Side-chain replacements in a minibinder against ribonuclease P protein

The target was the ribonuclease P protein component from Alphaproteobacteria.

Target sequence: MTEQALKLARITKRPDYLAVAGTRRKWVTPSFILQAMPGEGDSPPRAGFTVSKKVGKAVIRSRARRRLKEACRAILPQYGQAGWTYVLVGRPSSVEYDFVKMQADMKWALAKLHAGADLNSGKPQKTPQKSYKNRGNA

Starting binder sequence: NHLSKAEREEIALDQIEVLIEQQNDAYAEAGDFYYGERDKIKNAGYGGAETQRLLDATDAEMARDIEKIASHFHALFQAADEAAQ

The two are predicted to dock like this:
């Protein structure tokens, strides 16, 4: 169940991209925007990639897309959620941003997106949190 | 003056592409602002735990701005989708 369930699949259809574009689960990094749509089941996480014409001509956009794909292949199988669908939106810096930093940013963005259910509730959650730093600081 | 369903669907898809670009531009602008705020916090000389607390608070503010952007565009995506029916 666990070790082989997290392969990376790809989305290709416009309705899938539209559905993900409409979610609240988004996070922004210096080199890409990560969007996510929760899902159920044990299917591998799915990913799609878009790069705006503003990034550059076709060869430049292809390079950005390839770099995002490679970062996704390195990160999403381990850090993505089964059944979820992700879209990565390229930014101009996707073309040349440091690849190791891009991978680290992807982990950061995934952590923020997966925790986003608490942030996206729209209502303060009363979570009992004990912290030595919070005892007189409230 | 008779638009087919295929013609309405094509127009809606063009609108959706424009909306996606506008939404992503808004997210990028918010991200760039909050990266500046995070850099200020990192460079301020706070202790490690206080730095992390302030970064988390800043990220929560960013998440709220992202939610506002998403809500705005959700209505626009719905309108574009309805125009194709």
């Amino acid at each position: 169940m666990t070790e082989q369930a997290l392969k990376l699949a790809r989305i290709t259809k416009r309705p899938d991209y539209l559905a993900v574009a409409g979610t609240r689960r988004k996070w922004v990094t210096p080199s890409f925007i990560l969007q996510a749509m929760p899902g159920e089941g044990d299917s591998p996480p799915r990913a799609g990639f878009t790069v705006s014409k503003k990034v550059g001509k076709a060869v430049i956009r292809s390079r950005a897309r390839r770099r995002l794909k490679e970062a996704c292949r390195a990160i999403l199988p381990q850090y993505g959620q089964a059944g979820w669908t992700y879209v990565l939106v390229g930014r101009p810096s996707s073309v040349e941003y440091d690849f190791v930093k891009m991978q680290a940013d992807m982990k950061w963005a995934l952590a923020k997106l997966h925790a986003g259910a608490d942030l996206n509730s729209g209502k303060p959650q009363k979570t009992p949190q004990k912290s030595y730093k919070n005892r007189g600081n409230a | 003056n008779h638009l087919s369903k295929a013609e309405r669907e094509e127009i809606a898809l063009d609108q959706i592409e424009v909306l996606i670009e506008q939404q992503n531009d808004a997210y990028a602008e918010a991200g760039d602002f909050y990266y500046g705020e995070r850099d200020k916090i990192k460079n301020a000389g706070y202790g490690g735990a206080e730095t992390q607390r302030l970064l988390d608070a800043t990220d929560a503010e960013m998440a709220r701005d992202i939610e506002k952007i998403a809500s705005h565009f959700h209505a626009l995506f719905q309108a574009a989708d309805e125009a194709a029916q």

Every structure and binding outcome here came from computation, not from experiment.

Step 1. The first replacement was glutamate 21 to isoleucine in binder helix 1, where the glutamate hydrogen-bonded to target Ser52. With this change, binding would probably be untouched, so the starting design remained the baseline. Ile21 made no steady contact, suggesting that the hydrogen bond was dispensable.

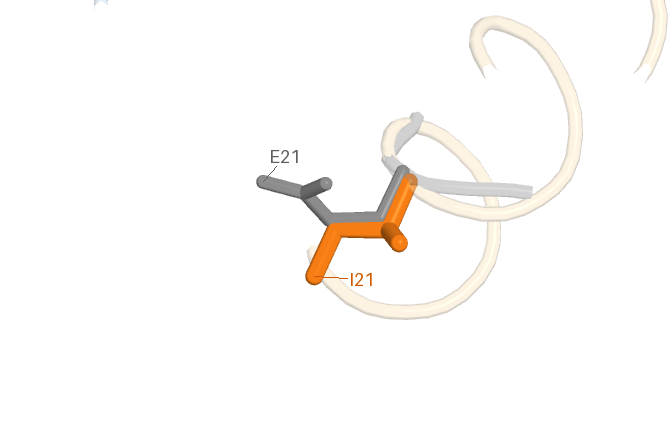
Glutamate 21 to isoleucine, with the old binder overlaid on the new pose, the old side chain gray and the new one orange; target residues, otherwise blue, are too distant to appear. In every panel, a dashed line is a polar contact in that particular model; the text counts only contacts that most of the models share.

Step 2. Arginine 53 to histidine changed a helix 2 residue with no lasting target contact. The predicted interaction was unaffected, and the baseline stood. His53 did not engage the target either.

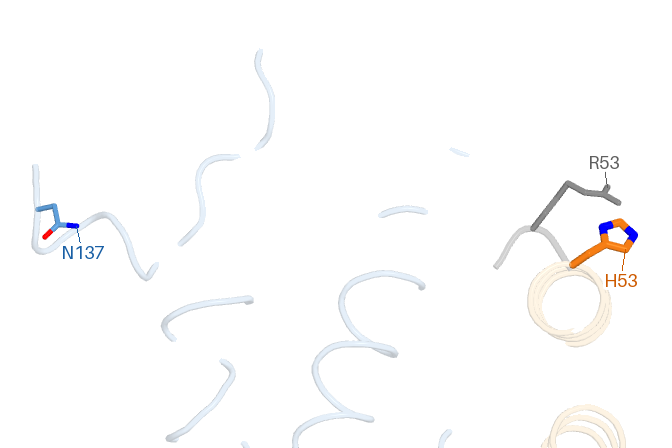
Arginine 53 to histidine, with target Asn137.

Step 3. Leucine 13 to glutamate in helix 1 came with methionine 62 to tryptophan in helix 2. Leu13 had rested against target Arg14, and Met62 against target Trp27 and Val28. The computed effect on binding was detrimental, and the pair was dropped. Both new residues kept those partners, and Glu13 added a salt bridge to Arg14, but binder Tyr27 lost its packing against target Ile33, as did binder Asp59 against target Trp27 and Lys112. The bulky tryptophan may have disturbed its neighbors, though this step could not separate the replacements.

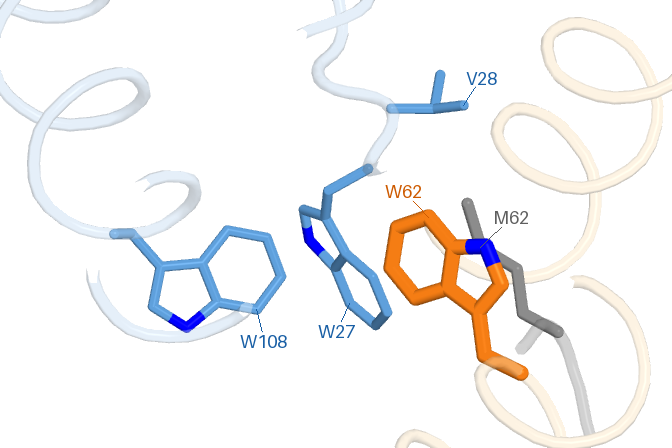
Methionine 62 to tryptophan, with target Trp27, Val28 and Trp108.

Step 4. Isoleucine 16 to lysine altered a helix 1 residue lying against target Leu18. With this replacement, binding would probably be greatly improved, and the variant became the baseline. Lys16 still touched Leu18, but the binder shifted. Its Ile20 reached target Leu18, its Ala28 backbone hydrogen-bonded to target Arg91, and its Phe33 met target Tyr132, while its Asp59 left target Trp27 and Lys112. Lysine's flexible hydrocarbon stem plausibly preserved the packing while allowing a better overall fit.

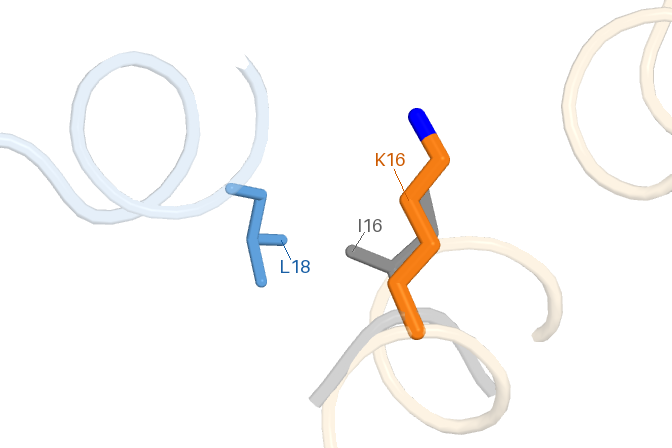
Isoleucine 16 to lysine, with target Leu18 and the old binder overlaid on the new pose.

Step 5. Asparagine 24 to serine in helix 1 was paired with isoleucine 69 to valine in helix 2. Asn24 had packed against target Ile33 and Val89 and hydrogen-bonded to Gln35, whereas Ile69 only grazed target Pro128. The modelled interaction suffered, and neither replacement was kept. Ser24 scarcely reached Ile33 and Val89, Val69 had no stable partner, and the pose moved, separating binder Phe33 from target Tyr132 and binder Ile66 from target Val28. That wider loss of packing, from either replacement or both, may have been the cost.

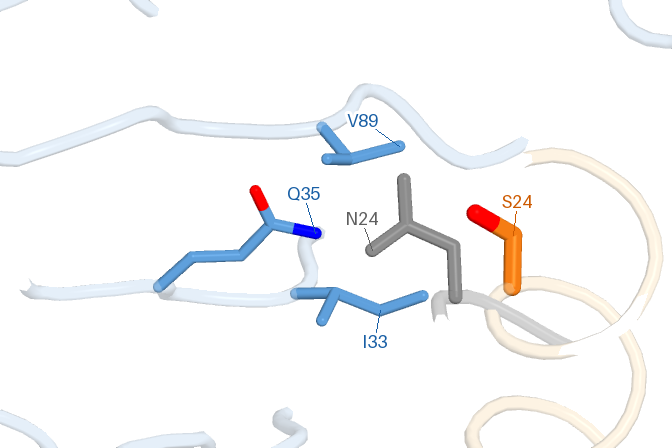
Asparagine 24 to serine, with target Ile33, Gln35 and Val89.

Step 6. Tyrosine 27 to glutamine replaced a helix 1 ring that lay across target Lys26, Val28 and Ile33. The predicted effect on binding was strongly detrimental, so the tyrosine stayed. Gln27 retained only Lys26, and binder Tyr35 lost its packing against Val28, although new polar contacts formed elsewhere. A polar amide was probably a poor cover for this hydrophobic strand surface.

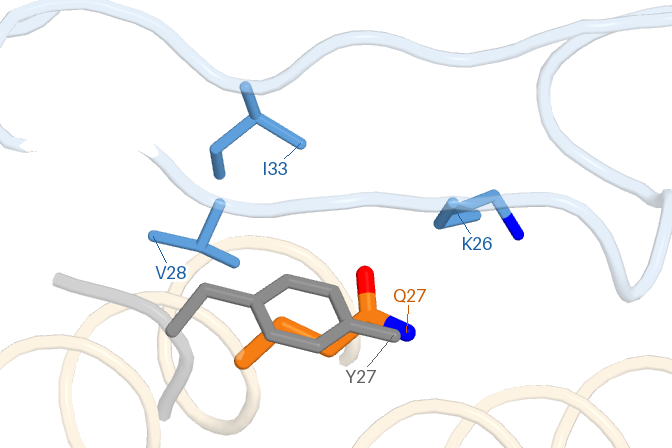
Tyrosine 27 to glutamine, with target Lys26, Val28 and Ile33.

Step 7. Serine 71 to glutamine lengthened a helix 2 residue that brushed target Arg24 and Gln125. Binding would be expected to stay about the same, and the baseline held. Gln71 leaned on Arg24, a loop contact that apparently added little.

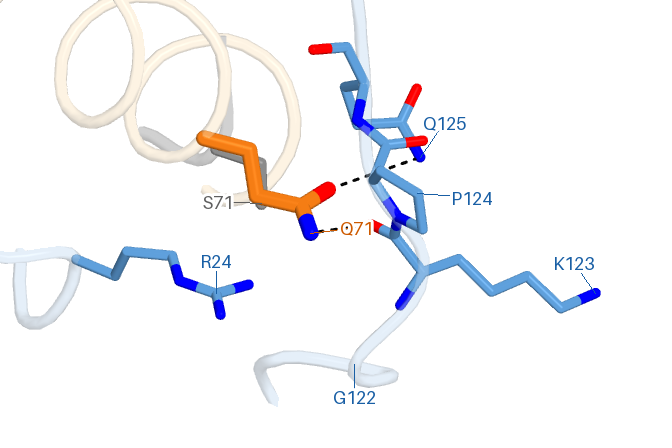
Serine 71 to glutamine, with target Arg24 and Gly122 through Gln125.

Step 8. Aspartate 65 to methionine changed a helix 2 residue hydrogen-bonded to target Tyr132. The predicted interaction suffered badly, and the variant was set aside. Met65 found no steady partner, and the binder moved. Despite some new contacts, its Phe33, Tyr35 and Ala63 came away from target Tyr132, Trp108 and Trp27, respectively. Losing this aromatic packing may have mattered more than losing the hydrogen bond.

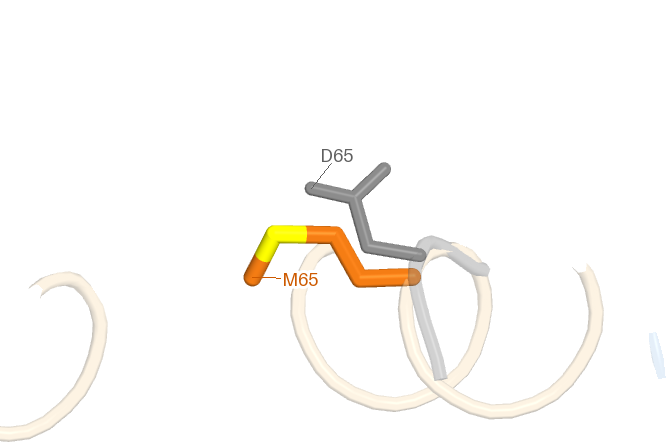
Aspartate 65 to methionine, with the old binder overlaid on the new pose and no target residue near enough to draw.

Step 9. Asparagine 24 to threonine revisited the binder residue facing target Ile33, Gln35 and Val89. The computed effect on binding was neutral, and Asn24 stayed. Thr24 only skimmed Ile33 and Val89 and lacked the bond to Gln35, which therefore seemed unnecessary.

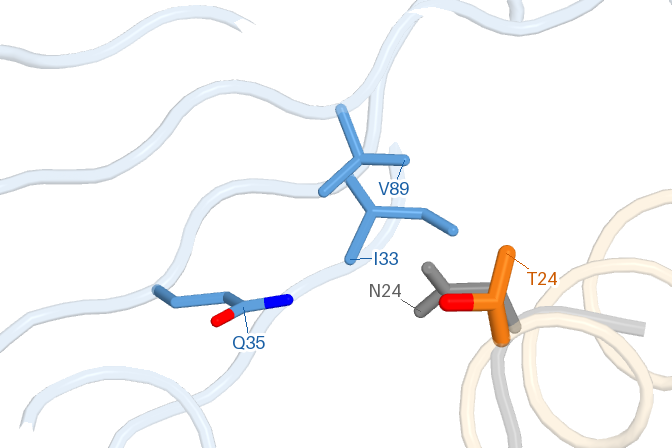
Asparagine 24 to threonine, with target Ile33, Gln35 and Val89.

Step 10. Isoleucine 20 to serine and tyrosine 27 to leucine were made together in helix 1. Ile20 had contacted target Leu18 and Ala21, and Tyr27 target Lys26, Val28 and Ile33. With both changes, binding would probably be improved, and this became the baseline. Leu27 kept the tyrosine's partners, Ser20 hardly touched the target, and binder Leu13 moved its packing from target Arg14 to Pro15. Leucine likely supplied the hydrophobic cover that glutamine had not, but neither replacement could be credited alone.

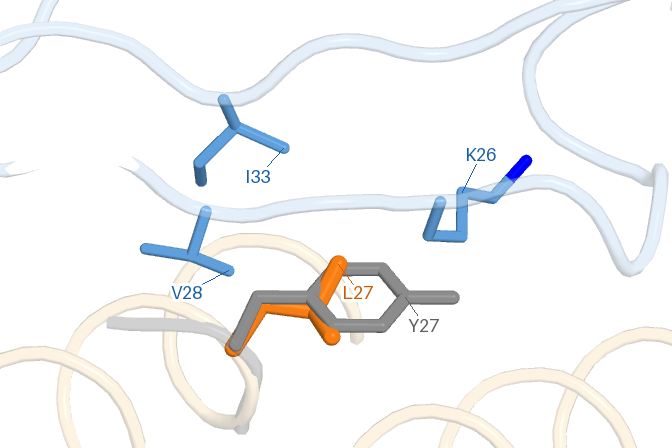
Tyrosine 27 to leucine, with target Lys26, Val28 and Ile33.

Step 11. Aspartate 32 to glycine in helix 1 accompanied isoleucine 69 to glutamine in helix 2. Asp32 had formed a salt bridge with target Arg91, while Ile69 had no regular partner. The modelled interaction was unaffected, and the pair was not retained. Neither new residue held the target, and a shift in pose cost further contacts, but binder Arg38 and Asp59 made new ones with target Trp108, possibly compensating.

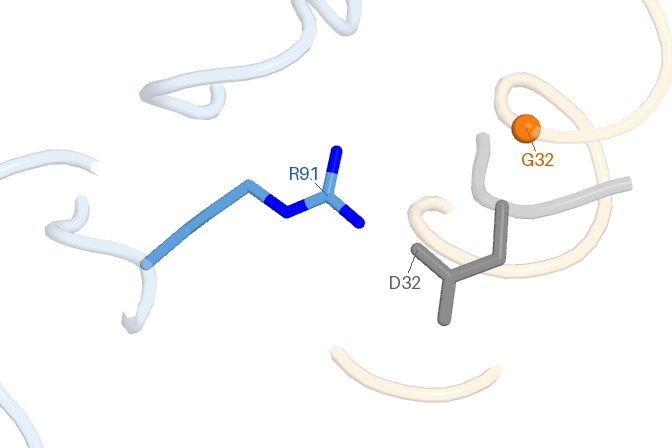
Aspartate 32 to glycine, with target Arg91.

Step 12. Aspartate 65 to tyrosine was combined with lysine 68 to asparagine in helix 2. Asp65 had bonded to target Tyr132, and Lys68 had grazed target Thr127 and Gln129. The predicted effect on binding was neutral, leaving the baseline in place. Neither new residue made lasting contact, and binder Ala30 and Phe33 slid off Tyr132. Releasing Tyr132 was thus unlikely to explain step 8 by itself, although the baseline differed.

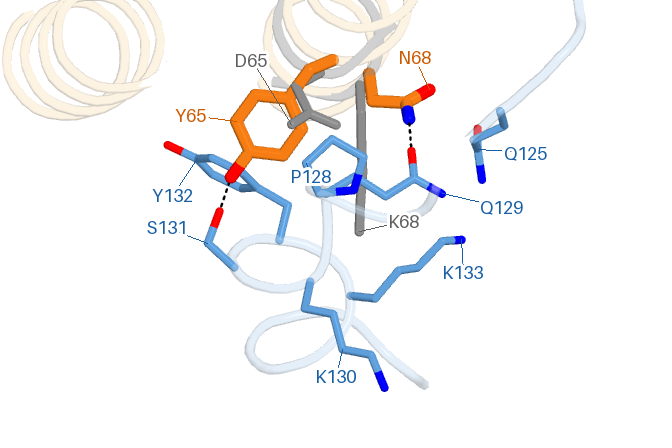
Aspartate 65 to tyrosine and lysine 68 to asparagine, with target Gln125 and Pro128 through Lys133.

Step 13. Leucine 13 to valine shortened a binder residue that touched target Pro15 and Leu18 and bonded to Arg14 through its backbone. Binding would probably be unchanged, so Leu13 remained. Val13 packed against Arg14 and Leu18, and binder Glu17 also reached Leu18, apparently an even trade.

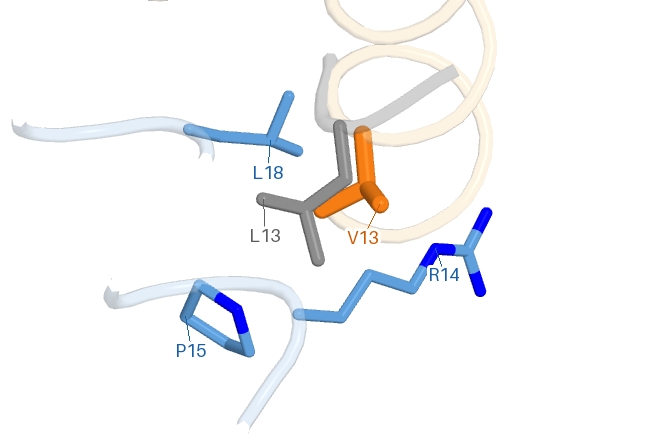
Leucine 13 to valine, with target Arg14, Pro15 and Leu18.

Step 14. Histidine 74 to glutamine altered a helix 2 residue that rested on target Arg24 and hydrogen-bonded to the backbone of Gly22. The computed interaction was unaffected, and the baseline stood. Gln74 kept only the packing, while a new salt bridge from binder Glu67 to Arg24 perhaps offset the lost bond.

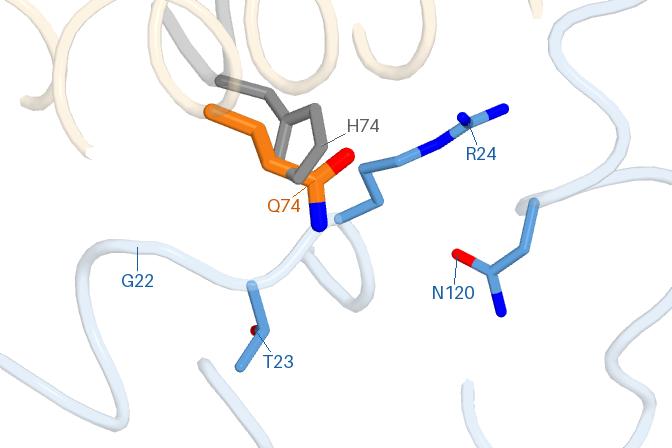
Histidine 74 to glutamine, with target Gly22, Thr23, Arg24 and Asn120.

Step 15. Leucine 13 to glutamate was next made alone, at the position contacting target Arg14, Pro15 and Leu18. The expected effect on binding was neutral, and it was not kept. Glu13 gained a salt bridge to Arg14 as binder Glu10 lost its own, so the two seemingly cancelled. This pointed toward binder Trp62 as the problem in step 3, albeit on a different baseline.

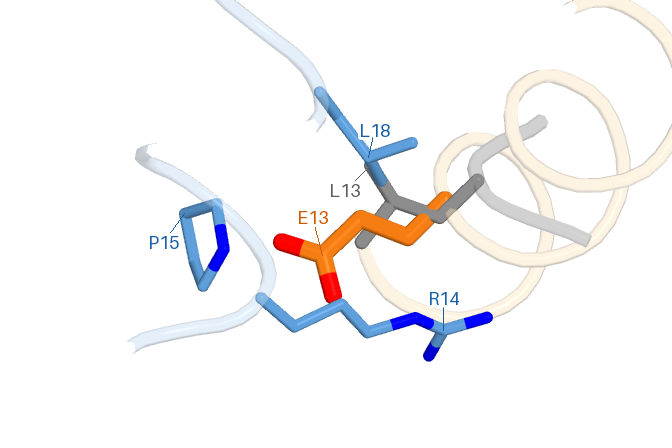
Leucine 13 to glutamate, with target Arg14, Pro15 and Leu18.

Step 16. Glutamate 29 to arginine reversed a helix 1 charge in faint contact with target Asn137. With this reversal, binding would probably be untouched, and the baseline held. Arg29 merely brushed target Tyr132, presumably too peripheral for its charge to matter.

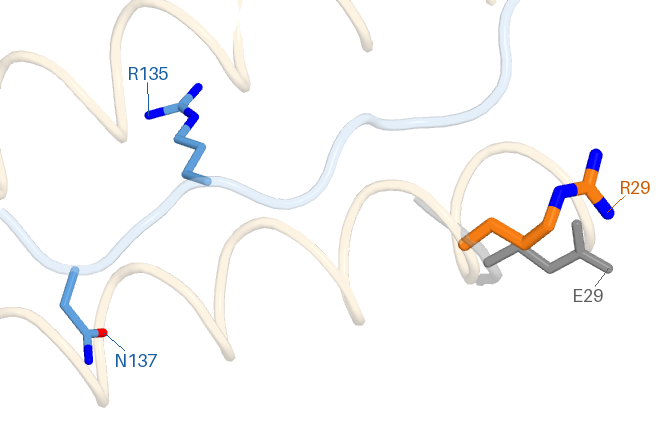
Glutamate 29 to arginine, with target Arg135 and Asn137.

Step 17. Phenylalanine 77 to methionine replaced a helix 2 ring sitting over target Ala21 and Gly22. The predicted interaction was unaffected, and Phe77 stayed. Met77 still covered Ala21, suggesting that a nonaromatic hydrophobic side chain sufficed.

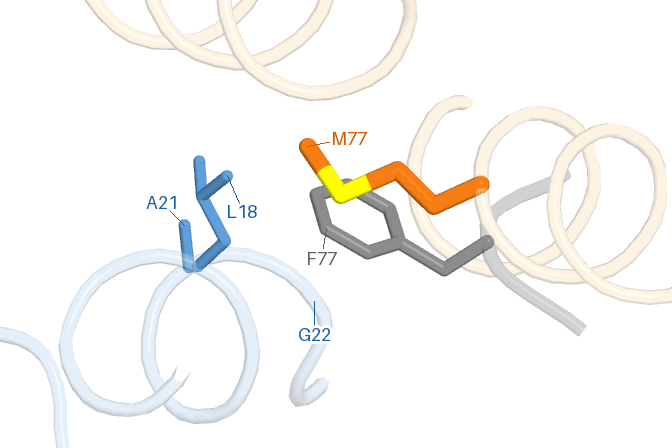
Phenylalanine 77 to methionine, with target Leu18, Ala21 and Gly22.

Step 18. Asparagine 24 to tryptophan enlarged the binder residue contacting target Ile33, Gln35 and Val89. The modelled effect on binding was neutral, and it was not adopted. Trp24 gave up the Gln35 hydrogen bond but extended the packing to target Thr50 and Ser52, so the site appeared to accept bulk without rewarding it.

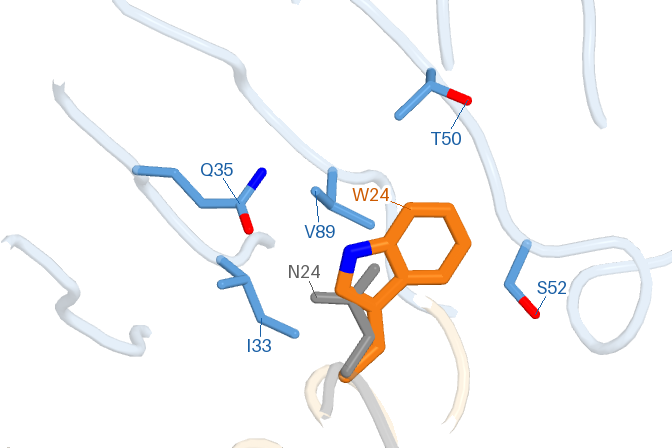
Asparagine 24 to tryptophan, with target Ile33, Gln35, Thr50, Ser52 and Val89.

The best design was the baseline from step 10, carrying isoleucine 16 to lysine, isoleucine 20 to serine and tyrosine 27 to leucine. It was predicted to bind far better than the start, with a confidently modelled interface.

Final binder sequence: NHLSKAEREEIALDQKEVLSEQQNDALAEAGDFYYGERDKIKNAGYGGAETQRLLDATDAEMARDIEKIASHFHALFQAADEAAQ

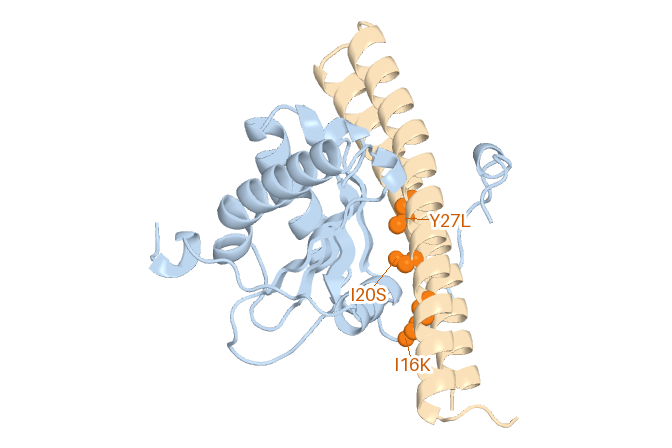
The final complex, with the target pale blue, the binder pale orange and side chains differing from the start as orange spheres.

For this target, the predictions favored lysine over isoleucine at binder position 16, beside target Leu18, and a hydrophobic side chain at position 27, over target Lys26, Val28 and Ile33. The best combination paired leucine there with serine at position 20. In the final model, binder Tyr35, Met62, Ala63 and Ile66 covered the patch around target Trp27, Val28 and Trp108, while acidic binder residues met target Arg14, Lys54, Arg91 and Lys130, though most of these contacts were never tested individually.

The predictions disfavored glutamine at binder position 27, methionine at 65, serine at 24 combined with valine at 69, and probably tryptophan at 62. Binder positions 13, 21, 24, 29, 53, 71, 74 and 77 tolerated the single replacements tried without gaining from them. Overall, keeping the target's hydrophobic strand surface covered appeared to matter more than adding an isolated hydrogen bond or salt bridge.